# Redesigning a nanobody against ribosomal protein S2

The target is 30S ribosomal protein S2 from Staphylococcus aureus.

Target sequence: MAQSSGFQGLAGPRGAPDDLKKLTGVSGAIEKKFNDLGIFHYWQLAELNHDTAHQIGEEVGLPSRADGWVAQAKAMTAEAE

Starting nanobody, numbered sequentially along the chain: QVQLQESGGGLVQAGGSLRLSCAASGRTSSIYAMGWFRQAPGKEREFVAAIGLRRGGTNYADSVKGRFTISRDNAKNTVYLQMNSLKPEDTAVYYCAAILRLSSGGLDTYWGQGTQVTVSS

Predicted complex (target, then binder):
């Protein structure tokens, strides 16, 4: 599941997984696709560079949303409690 | 239901400074965070900086850390991006983004129309 092109997903969540369905357009089906890629937490999306975020968007079938997801993940990380 | 108005772009020499502003209007009470993305010709939009409106936490792209500072004025529903030590590589259209927390608990993103920043060598 891990990609060799600069992105390395987690084998499982580190603690409780984040609810990725809060991100725009992310259904349970899209969340499962994120989880299959090793993405369980907002911080993983928040640190993605542009190319990697777009690649992941293509992989889950919603490439046009990738910029929005990064913005939303950064916001969740900045305001985490 | 939220409108974003960027201002402050323009032409500047390398090494110079600019300050961008983004004023939000409309249903601003649901805004959770605001930030900046940029898009250079022939490239996809990339993250620049963000600030949370409750706790004030900030995030910056590595390429701008130490040179750019994001700040906010909650009373005016406005965020600012102070850009110092500008490089030609900073040339781009800069877009303001607002992240809203919906009553459902989900998020939504609103984008401004962008302001051009051009850094000449």
């Amino acid at each position: 599941m891990a990609q060799s092109s600069g992105f390395q997903g987690l084998a499982g969540p580190r603690g409780a997984p984040d609810d990725l369905k809060k991100l725009t357009g992310v259904s349970g089906a899209i969340e499962k696709k994120f989880n299959d890629l090793g993405i369980f937490h907002y911080w993983q999306l928040a640190e993605l560079n542009h190319d990697t975020a777009h690649q992941i968007g293509e992989e889950v079938g919603l490439p046009s949303r990738a910029d929005g997801w990064v913005a939303q993940a950064k916001a969740m990380t900045a305001e985490a409690e | 239901q939220v409108q974003l108005q960027e201002s402050g772009g323009g032409l500047v020499q390398a090494g110079g400074s600019l300050r961008l502003s983004c004023a939000a209007s409309g249903r601003t009470s649901s805004i959770y965070a605001m930030g900046w993305f940029r898009q250079a010709p022939g490239k996809e939009r990339e993250f620049v900086a963000a600030i949370g409106l409750r706790r004030g936490g900030t995030n910056y792209a590595d390429s701008v850390k130490g040179r750019f500072t994001i700040s906010r004025d909650n009373a005016k529903n406005t965020v600012y991006l102070q850009m110092n030590s500008l490089k030609p590589e900073d040339t781009a259209v800069y877009y303001c983004a607002a992240i809203l927390r919906l009553s459902s608990g989900g998020l939504d993103t609103y984008w401004g129309q962008g302001t051009q920043v051009t850094v000449s060598s």

All structures here are computed, and each change in binding reflects how a prediction model scores the interface, not a measurement.

1. The first mutant changes Thr109 to Asn in the nanobody's CDR3, where the threonine hydrogen-bonds to the target's Gln72. It scores level with the starting design and is not kept. Asparagine makes a hydrogen bond to Gln72 too, so one small polar side chain seems able to stand in for the other.

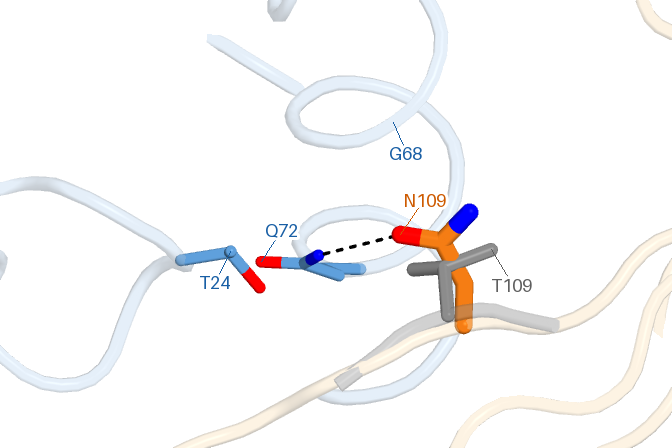
Thr109 to Asn beside target Thr24, Gly68 and Gln72, with the old side chain gray, the new one orange and the target's residues blue. Only one of the repeated predictions is pictured each time, with dashes for its possible hydrogen bonds; the description keeps to bonds found in a majority of the models.

2. In CDR2, Arg54 hydrogen-bonds to the target's Glu79 through its backbone. With Arg54 to Ile, the score is essentially unchanged, and the starting design stays. The isoleucine retains that bond and also rests against Glu79. A backbone bond needs no particular side chain, which may be why the positive charge is dispensable here.

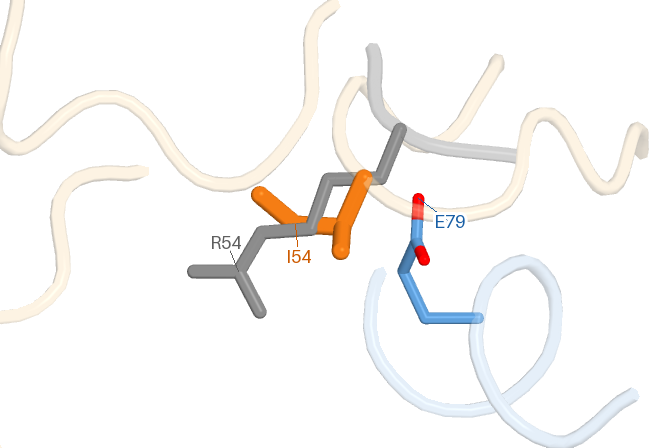
Arg54 to Ile, shown with target Glu79.

3. Next door comes Arg55 to Gly. This arginine lies against the target's Glu79, bonds to it through the backbone and forms a salt bridge with Glu81. The mutant scores below the starting design and is dropped. The model cannot place it reliably on the target, but losing a long, positive side chain beside an acidic stretch is a plausible cause.

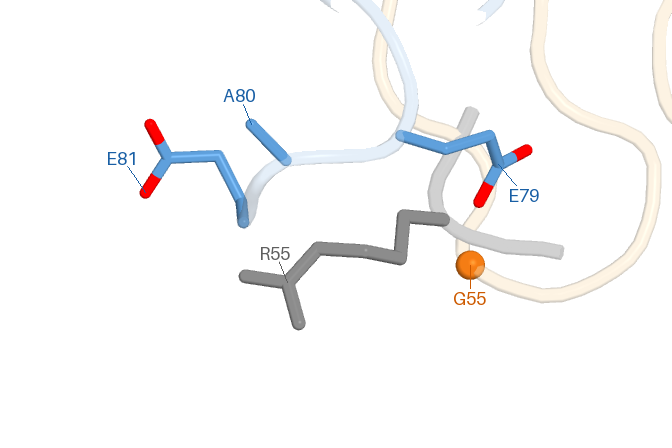
Arg55 to Gly, with target Glu79, Ala80 and Glu81.

4. Two replacements come together, Asn59 to Leu in CDR2 and Thr109 to Leu in CDR3. Asn59 touches the target's Lys74 and hydrogen-bonds to its backbone, while Thr109 bonds to Gln72. The pair scores below the starting design, and its position on the target is uncertain. Leucine's side chain can make neither hydrogen bond, though either replacement could be responsible.

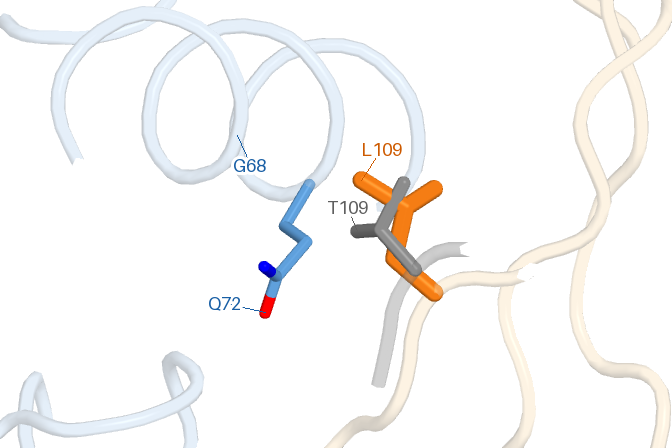
Thr109 to Leu, with target Gly68 and Gln72.

5. This mutant combines Leu107 to Tyr with Asp108 to Gly, both in CDR3. Leu107 nestles against the target's Lys22, Gln72 and Met76, and its backbone hydrogen-bonds to Lys22 and Thr24. Asp108 only grazes Thr24 and Gln72. The score falls below that of the starting design. With no dependable model of the complex, the two effects cannot be separated.

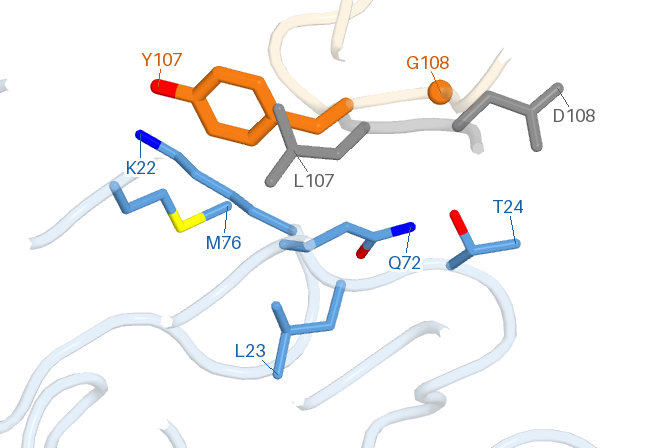
Leu107 to Tyr and Asp108 to Gly, among target Lys22, Leu23, Thr24, Gln72 and Met76.

6. Now Asp108 to Gly comes alone, removing the side chain that brushes the target's Thr24 and Gln72. It also scores below the starting design, again without a settled placement, so it could account for the previous result. Such faint contacts explain little. Perhaps the aspartate helps shape CDR3, and a flexible glycine loosens the loop.

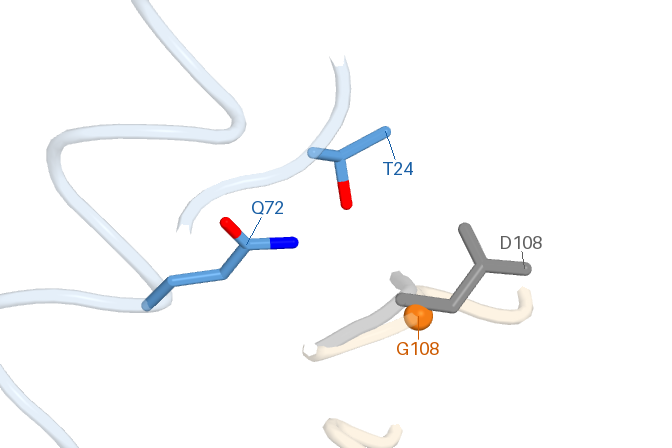
Asp108 to Gly, with target Thr24 and Gln72.

7. Asn59 to Ile replaces the CDR2 residue that touches the target's Lys74 and bonds to its backbone. This one scores above the starting design and becomes the best design so far. The hydrogen bond is gone, but isoleucine lies across Lys74, Thr77 and Ala78, whose methyl and methylene groups probably suit a nonpolar partner. Elsewhere, the nanobody's Thr109 gains a bond to the backbone of target Gly68, and its Trp111 meets Ala71.

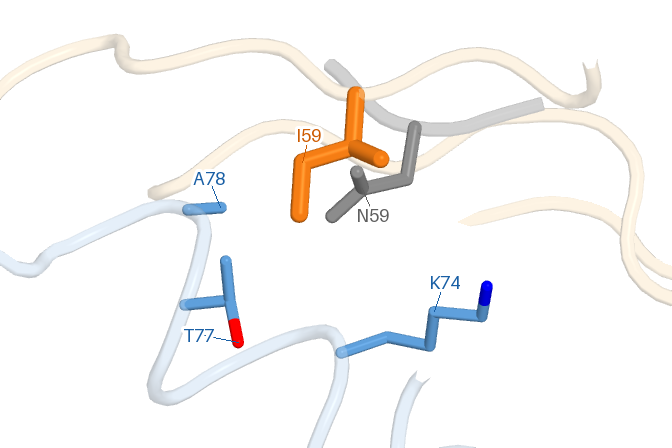
Asn59 to Ile, facing target Lys74, Thr77 and Ala78.

8. Arg55 to Gly returns, now with Ile59 in place. In this design the arginine leans on the target's Glu79 and bonds to it through the backbone. The mutant scores below the best design so far. Glycine preserves the backbone bond but has nothing to lay against Glu79, which suggests that the side chain matters in its own right.

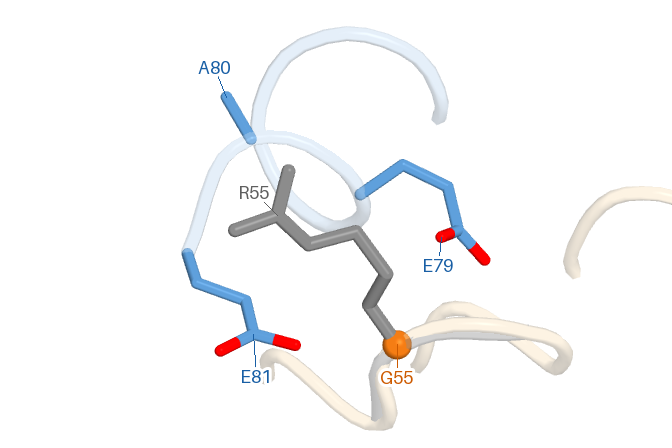
Arg55 to Gly in the Ile59 design, with target Glu79, Ala80 and Glu81.

9. Gly52 to Met in CDR2 is paired with Asp108 to Phe in CDR3. Both original residues make only glancing contact, Gly52 with the target's Ala78 and Glu79, and Asp108 with Thr24 and Gln72. Together the replacements score far below the best design so far, and no trustworthy complex emerges. Methionine may not fit where glycine sat, or Asp108 may again be missed.

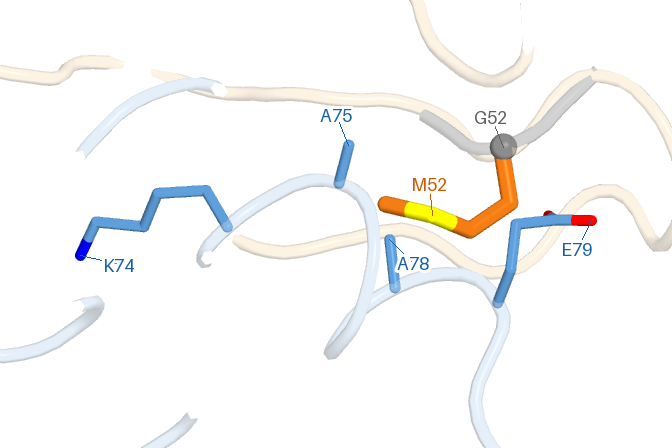
Gly52 to Met, laid onto the earlier design's pose beside target Lys74, Ala75, Ala78 and Glu79.

10. Arg55 to Asn puts a short, neutral side chain where arginine leans on the target's Glu79. The result is a score below the best design so far. Asparagine keeps the contacts with Glu79 and even adds a bond to its backbone. However, the nanobody's Tyr32 loses touch with Ala75, Ile59 with Lys74, and Thr109 with the Gly68 backbone. A local hydrogen bond apparently cannot make up for arginine's reach or charge.

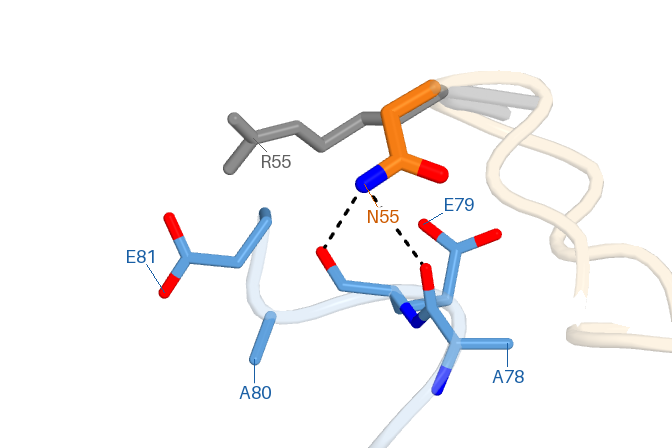
Arg55 to Asn, with target Ala78, Glu79, Ala80 and Glu81.

11. Two CDR2 glycines change at once, Gly56 to Glu and Gly57 to Asp. Both skim the target's Glu79, and Gly57 also skims Ala78. The mutant lands far below the best design so far, and the model finds no convincing fit. New negative charges may be repelled by Glu79, or the loop may need glycine's freedom to turn.

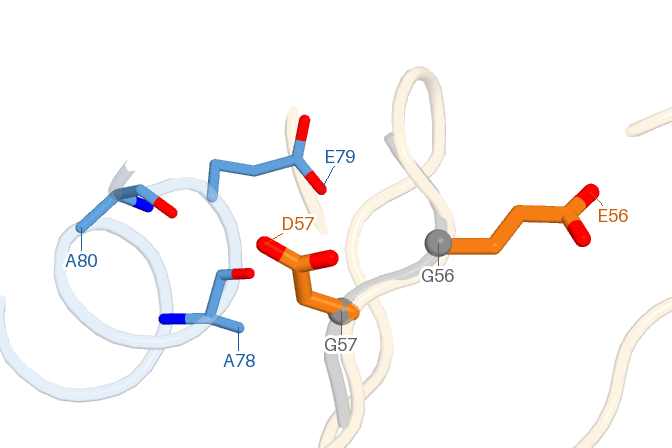
Gly56 to Glu and Gly57 to Asp, laid onto the earlier design's pose near target Ala78, Glu79 and Ala80.

12. Arg54 to Ile and Thr109 to Asn are now combined in the Ile59 design. Arg54 has its backbone bond to the target's Glu79, while Thr109 touches Gly68 and bonds to both its backbone and Gln72. The combination scores above the best design so far, and both replacements carry forward. Ile54 adds contact with Glu79, and the backbone of neighboring Leu53 gains a bond to it. Asn109 still meets Gly68 and bonds to Gln72, but loses the Gly68 bond. Neither replacement helped the starting design alone, so the gain may depend on their pairing or on Ile59.

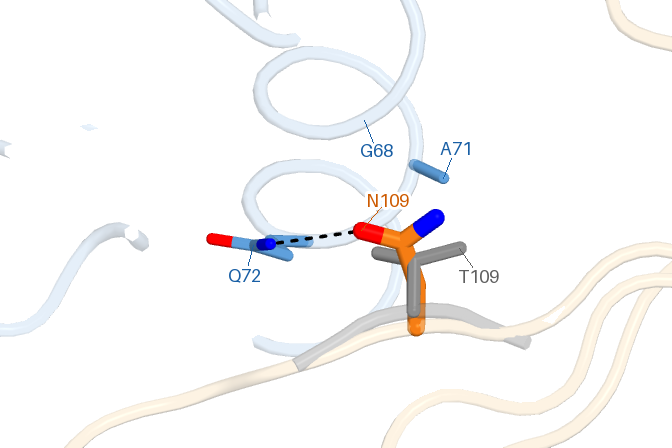
Thr109 to Asn, with target Gly68, Ala71 and Gln72.

13. Gly57 to Phe puts an aromatic ring at a CDR2 position that only just reaches the target's Ala78 and Glu79. It scores far below the best design so far, with no reliable placement. Since phenylalanine is uncharged, this points to a shortage of room or a need for glycine's backbone flexibility. Either could also apply to the earlier aspartate.

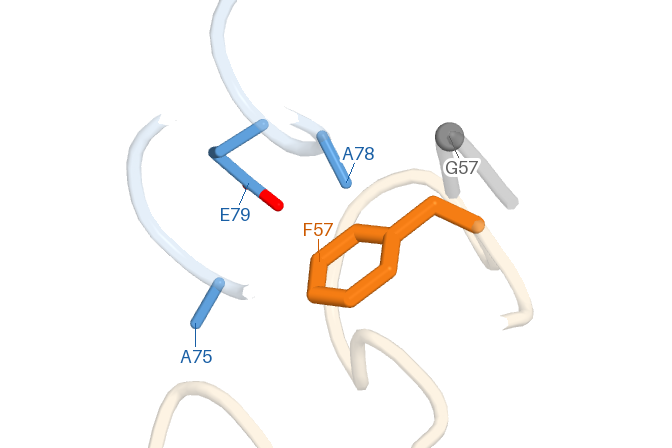
Gly57 to Phe, near target Ala75, Ala78 and Glu79.

14. Leu53 meets the target through a backbone hydrogen bond to Glu79. Shortening it, Leu53 to Val, gives a score below the best design so far. That bond survives, but the nanobody's Ile54 no longer rests on Glu79, and its Glu44 loses a bond to the backbone of target His50. A smaller, beta-branched side chain may support CDR2 less well.

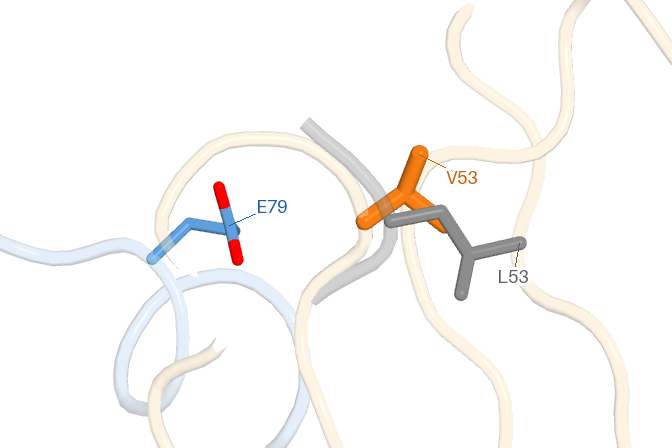
Leu53 to Val, with target Glu79.

15. Thr58 to Leu alters a CDR2 residue in marginal contact with the target's Ala78. It scores on a par with the best design so far and is not adopted. The leucine finds no lasting partner, so this position probably contributes little directly. The nanobody's Arg55 slips off Glu81 and its Ile59 off Lys74, at no evident cost.

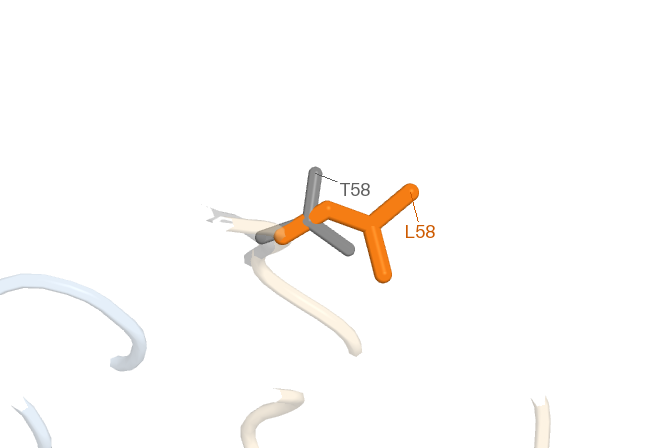
Thr58 to Leu, with no target residue close enough to be drawn.

16. Back in CDR3, Gly106 to Ala accompanies Leu107 to Tyr. Gly106 grazes the target's Lys22. Leu107 sits against Gln72 and Met76, with backbone bonds to Lys22 and Thr24. Scoring above the best design so far, this mutant takes its place. Tyr107 keeps those contacts and also lies against Lys22, while Ala106 still only grazes it. The broad ring may cover this patch more fully, and alanine may steady the loop, but neither can be credited alone.

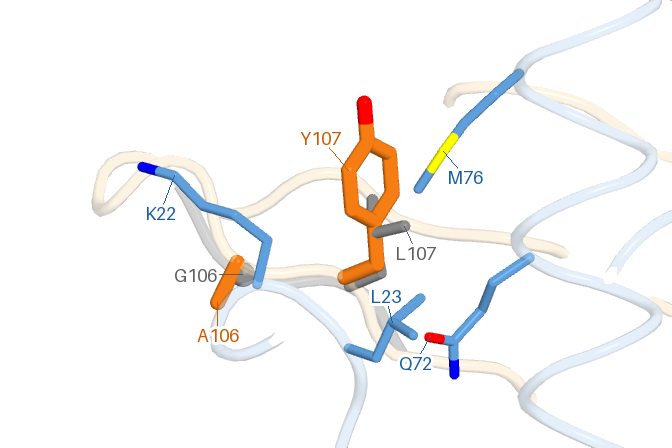
Gly106 to Ala and Leu107 to Tyr, with target Lys22, Leu23, Gln72 and Met76.

17. The next pair, both in CDR2, is Arg55 to Phe and Ile59 to Arg. Arg55 touches and hydrogen-bonds to the target's Glu79, and Ile59 covers Lys74, Thr77 and Ala78. The score drops far below the best design so far, and the binding arrangement becomes uncertain. The mutant removes a positive charge from an acidic stretch and places one beside Lys74, and either change could be costly.

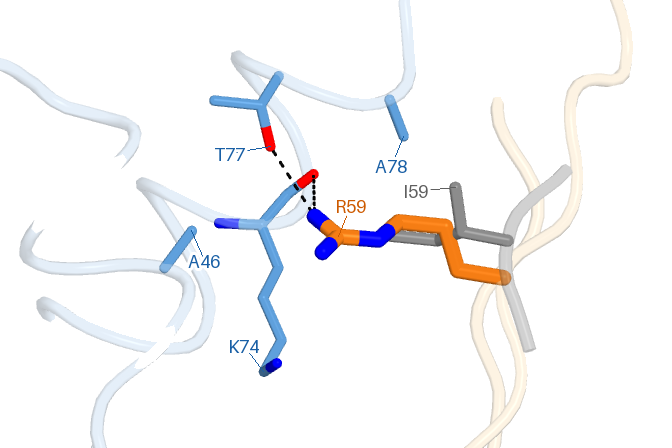
Ile59 to Arg, with target Ala46, Lys74, Thr77 and Ala78.

18. Leu53 to Phe enlarges the CDR2 residue whose backbone bonds to the target's Glu79. It scores above the best design so far and is carried forward. The contacts do not explain why: Phe53 makes the same bond and nothing new, while the nanobody's Asn109 loses touch with Gly68. Given the result with valine, a larger side chain may brace the loop better.

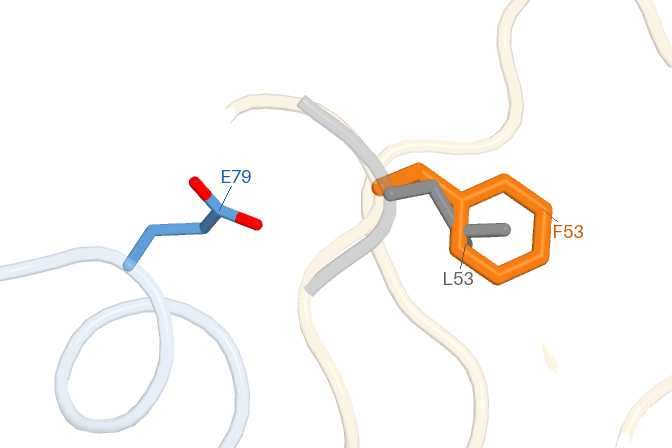
Leu53 to Phe, with target Glu79.

19. Tyr107 to Gly removes the CDR3 ring that lies against the target's Lys22, Gln72 and Met76, at a position with backbone bonds to Lys22 and Thr24. This mutant scores far below the best design so far. Only the Thr24 bond remains. The nanobody's Leu102 now meets Lys22 and Gln72, and its Arg45 forms a salt bridge with Asp67, but these do not compensate. A large side chain at 107 appears to anchor the loop.

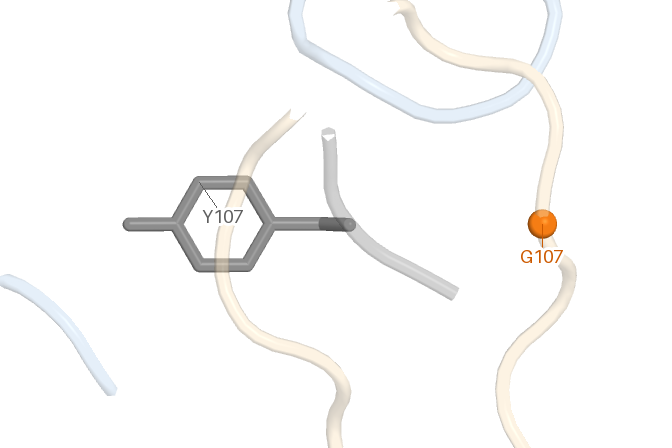
Tyr107 to Gly, with the old binder laid onto the new pose and no target residue close enough to be drawn.

The best design overall is mutant 18, which scores far above the starting design and has a confidently predicted interface. It carries Leu53 to Phe, Arg54 to Ile, Asn59 to Ile, Gly106 to Ala, Leu107 to Tyr and Thr109 to Asn.

Final sequence: QVQLQESGGGLVQAGGSLRLSCAASGRTSSIYAMGWFRQAPGKEREFVAAIGFIRGGTIYADSVKGRFTISRDNAKNTVYLQMNSLKPEDTAVYYCAAILRLSSGAYDNYWGQGTQVTVSS

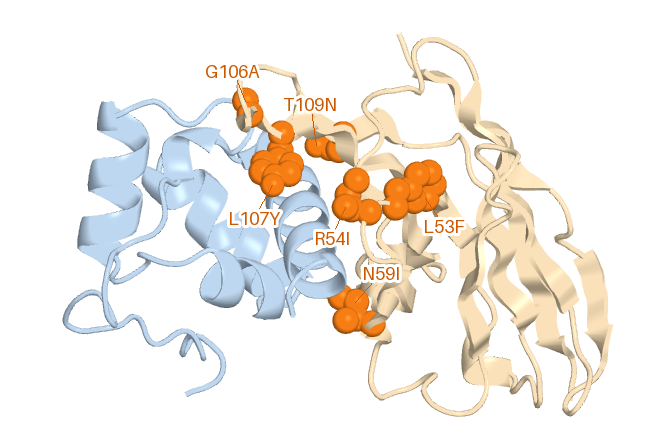
The final complex, with the target pale blue, the nanobody pale orange and the side chains that differ from the start as orange spheres.

The predictions favor a binder that covers the target's helix from Asp67 to Glu79 with largely nonpolar side chains. The nanobody's Ile59 lies over Lys74, Thr77 and Ala78, and its Ile99 over Ala71, Gln72 and Ala75. Its Tyr32, Ala33, Phe37, Phe47 and Trp111 line the same helix, while Glu44 and Arg45 reach the target's His50. Of these positions, only 59 was varied.

In CDR3, the predictions favor a large side chain at 107 to span the target's Lys22, Gln72 and Met76, and a small polar one at 109 to hydrogen-bond with Gln72. In CDR2, the backbone of residues 53 to 55 holds the target's Glu79, with a bulky hydrophobic residue preferred at 53, isoleucine accepted at 54 and arginine favored at 55.

The predictions argue against shrinking 53 or 107, and against replacing Arg55, Gly57 or Asp108, even though the last two hardly meet the target. Bulk at 52, an acid at 56 and arginine at 59 are also suspect, although each was tried only alongside another replacement.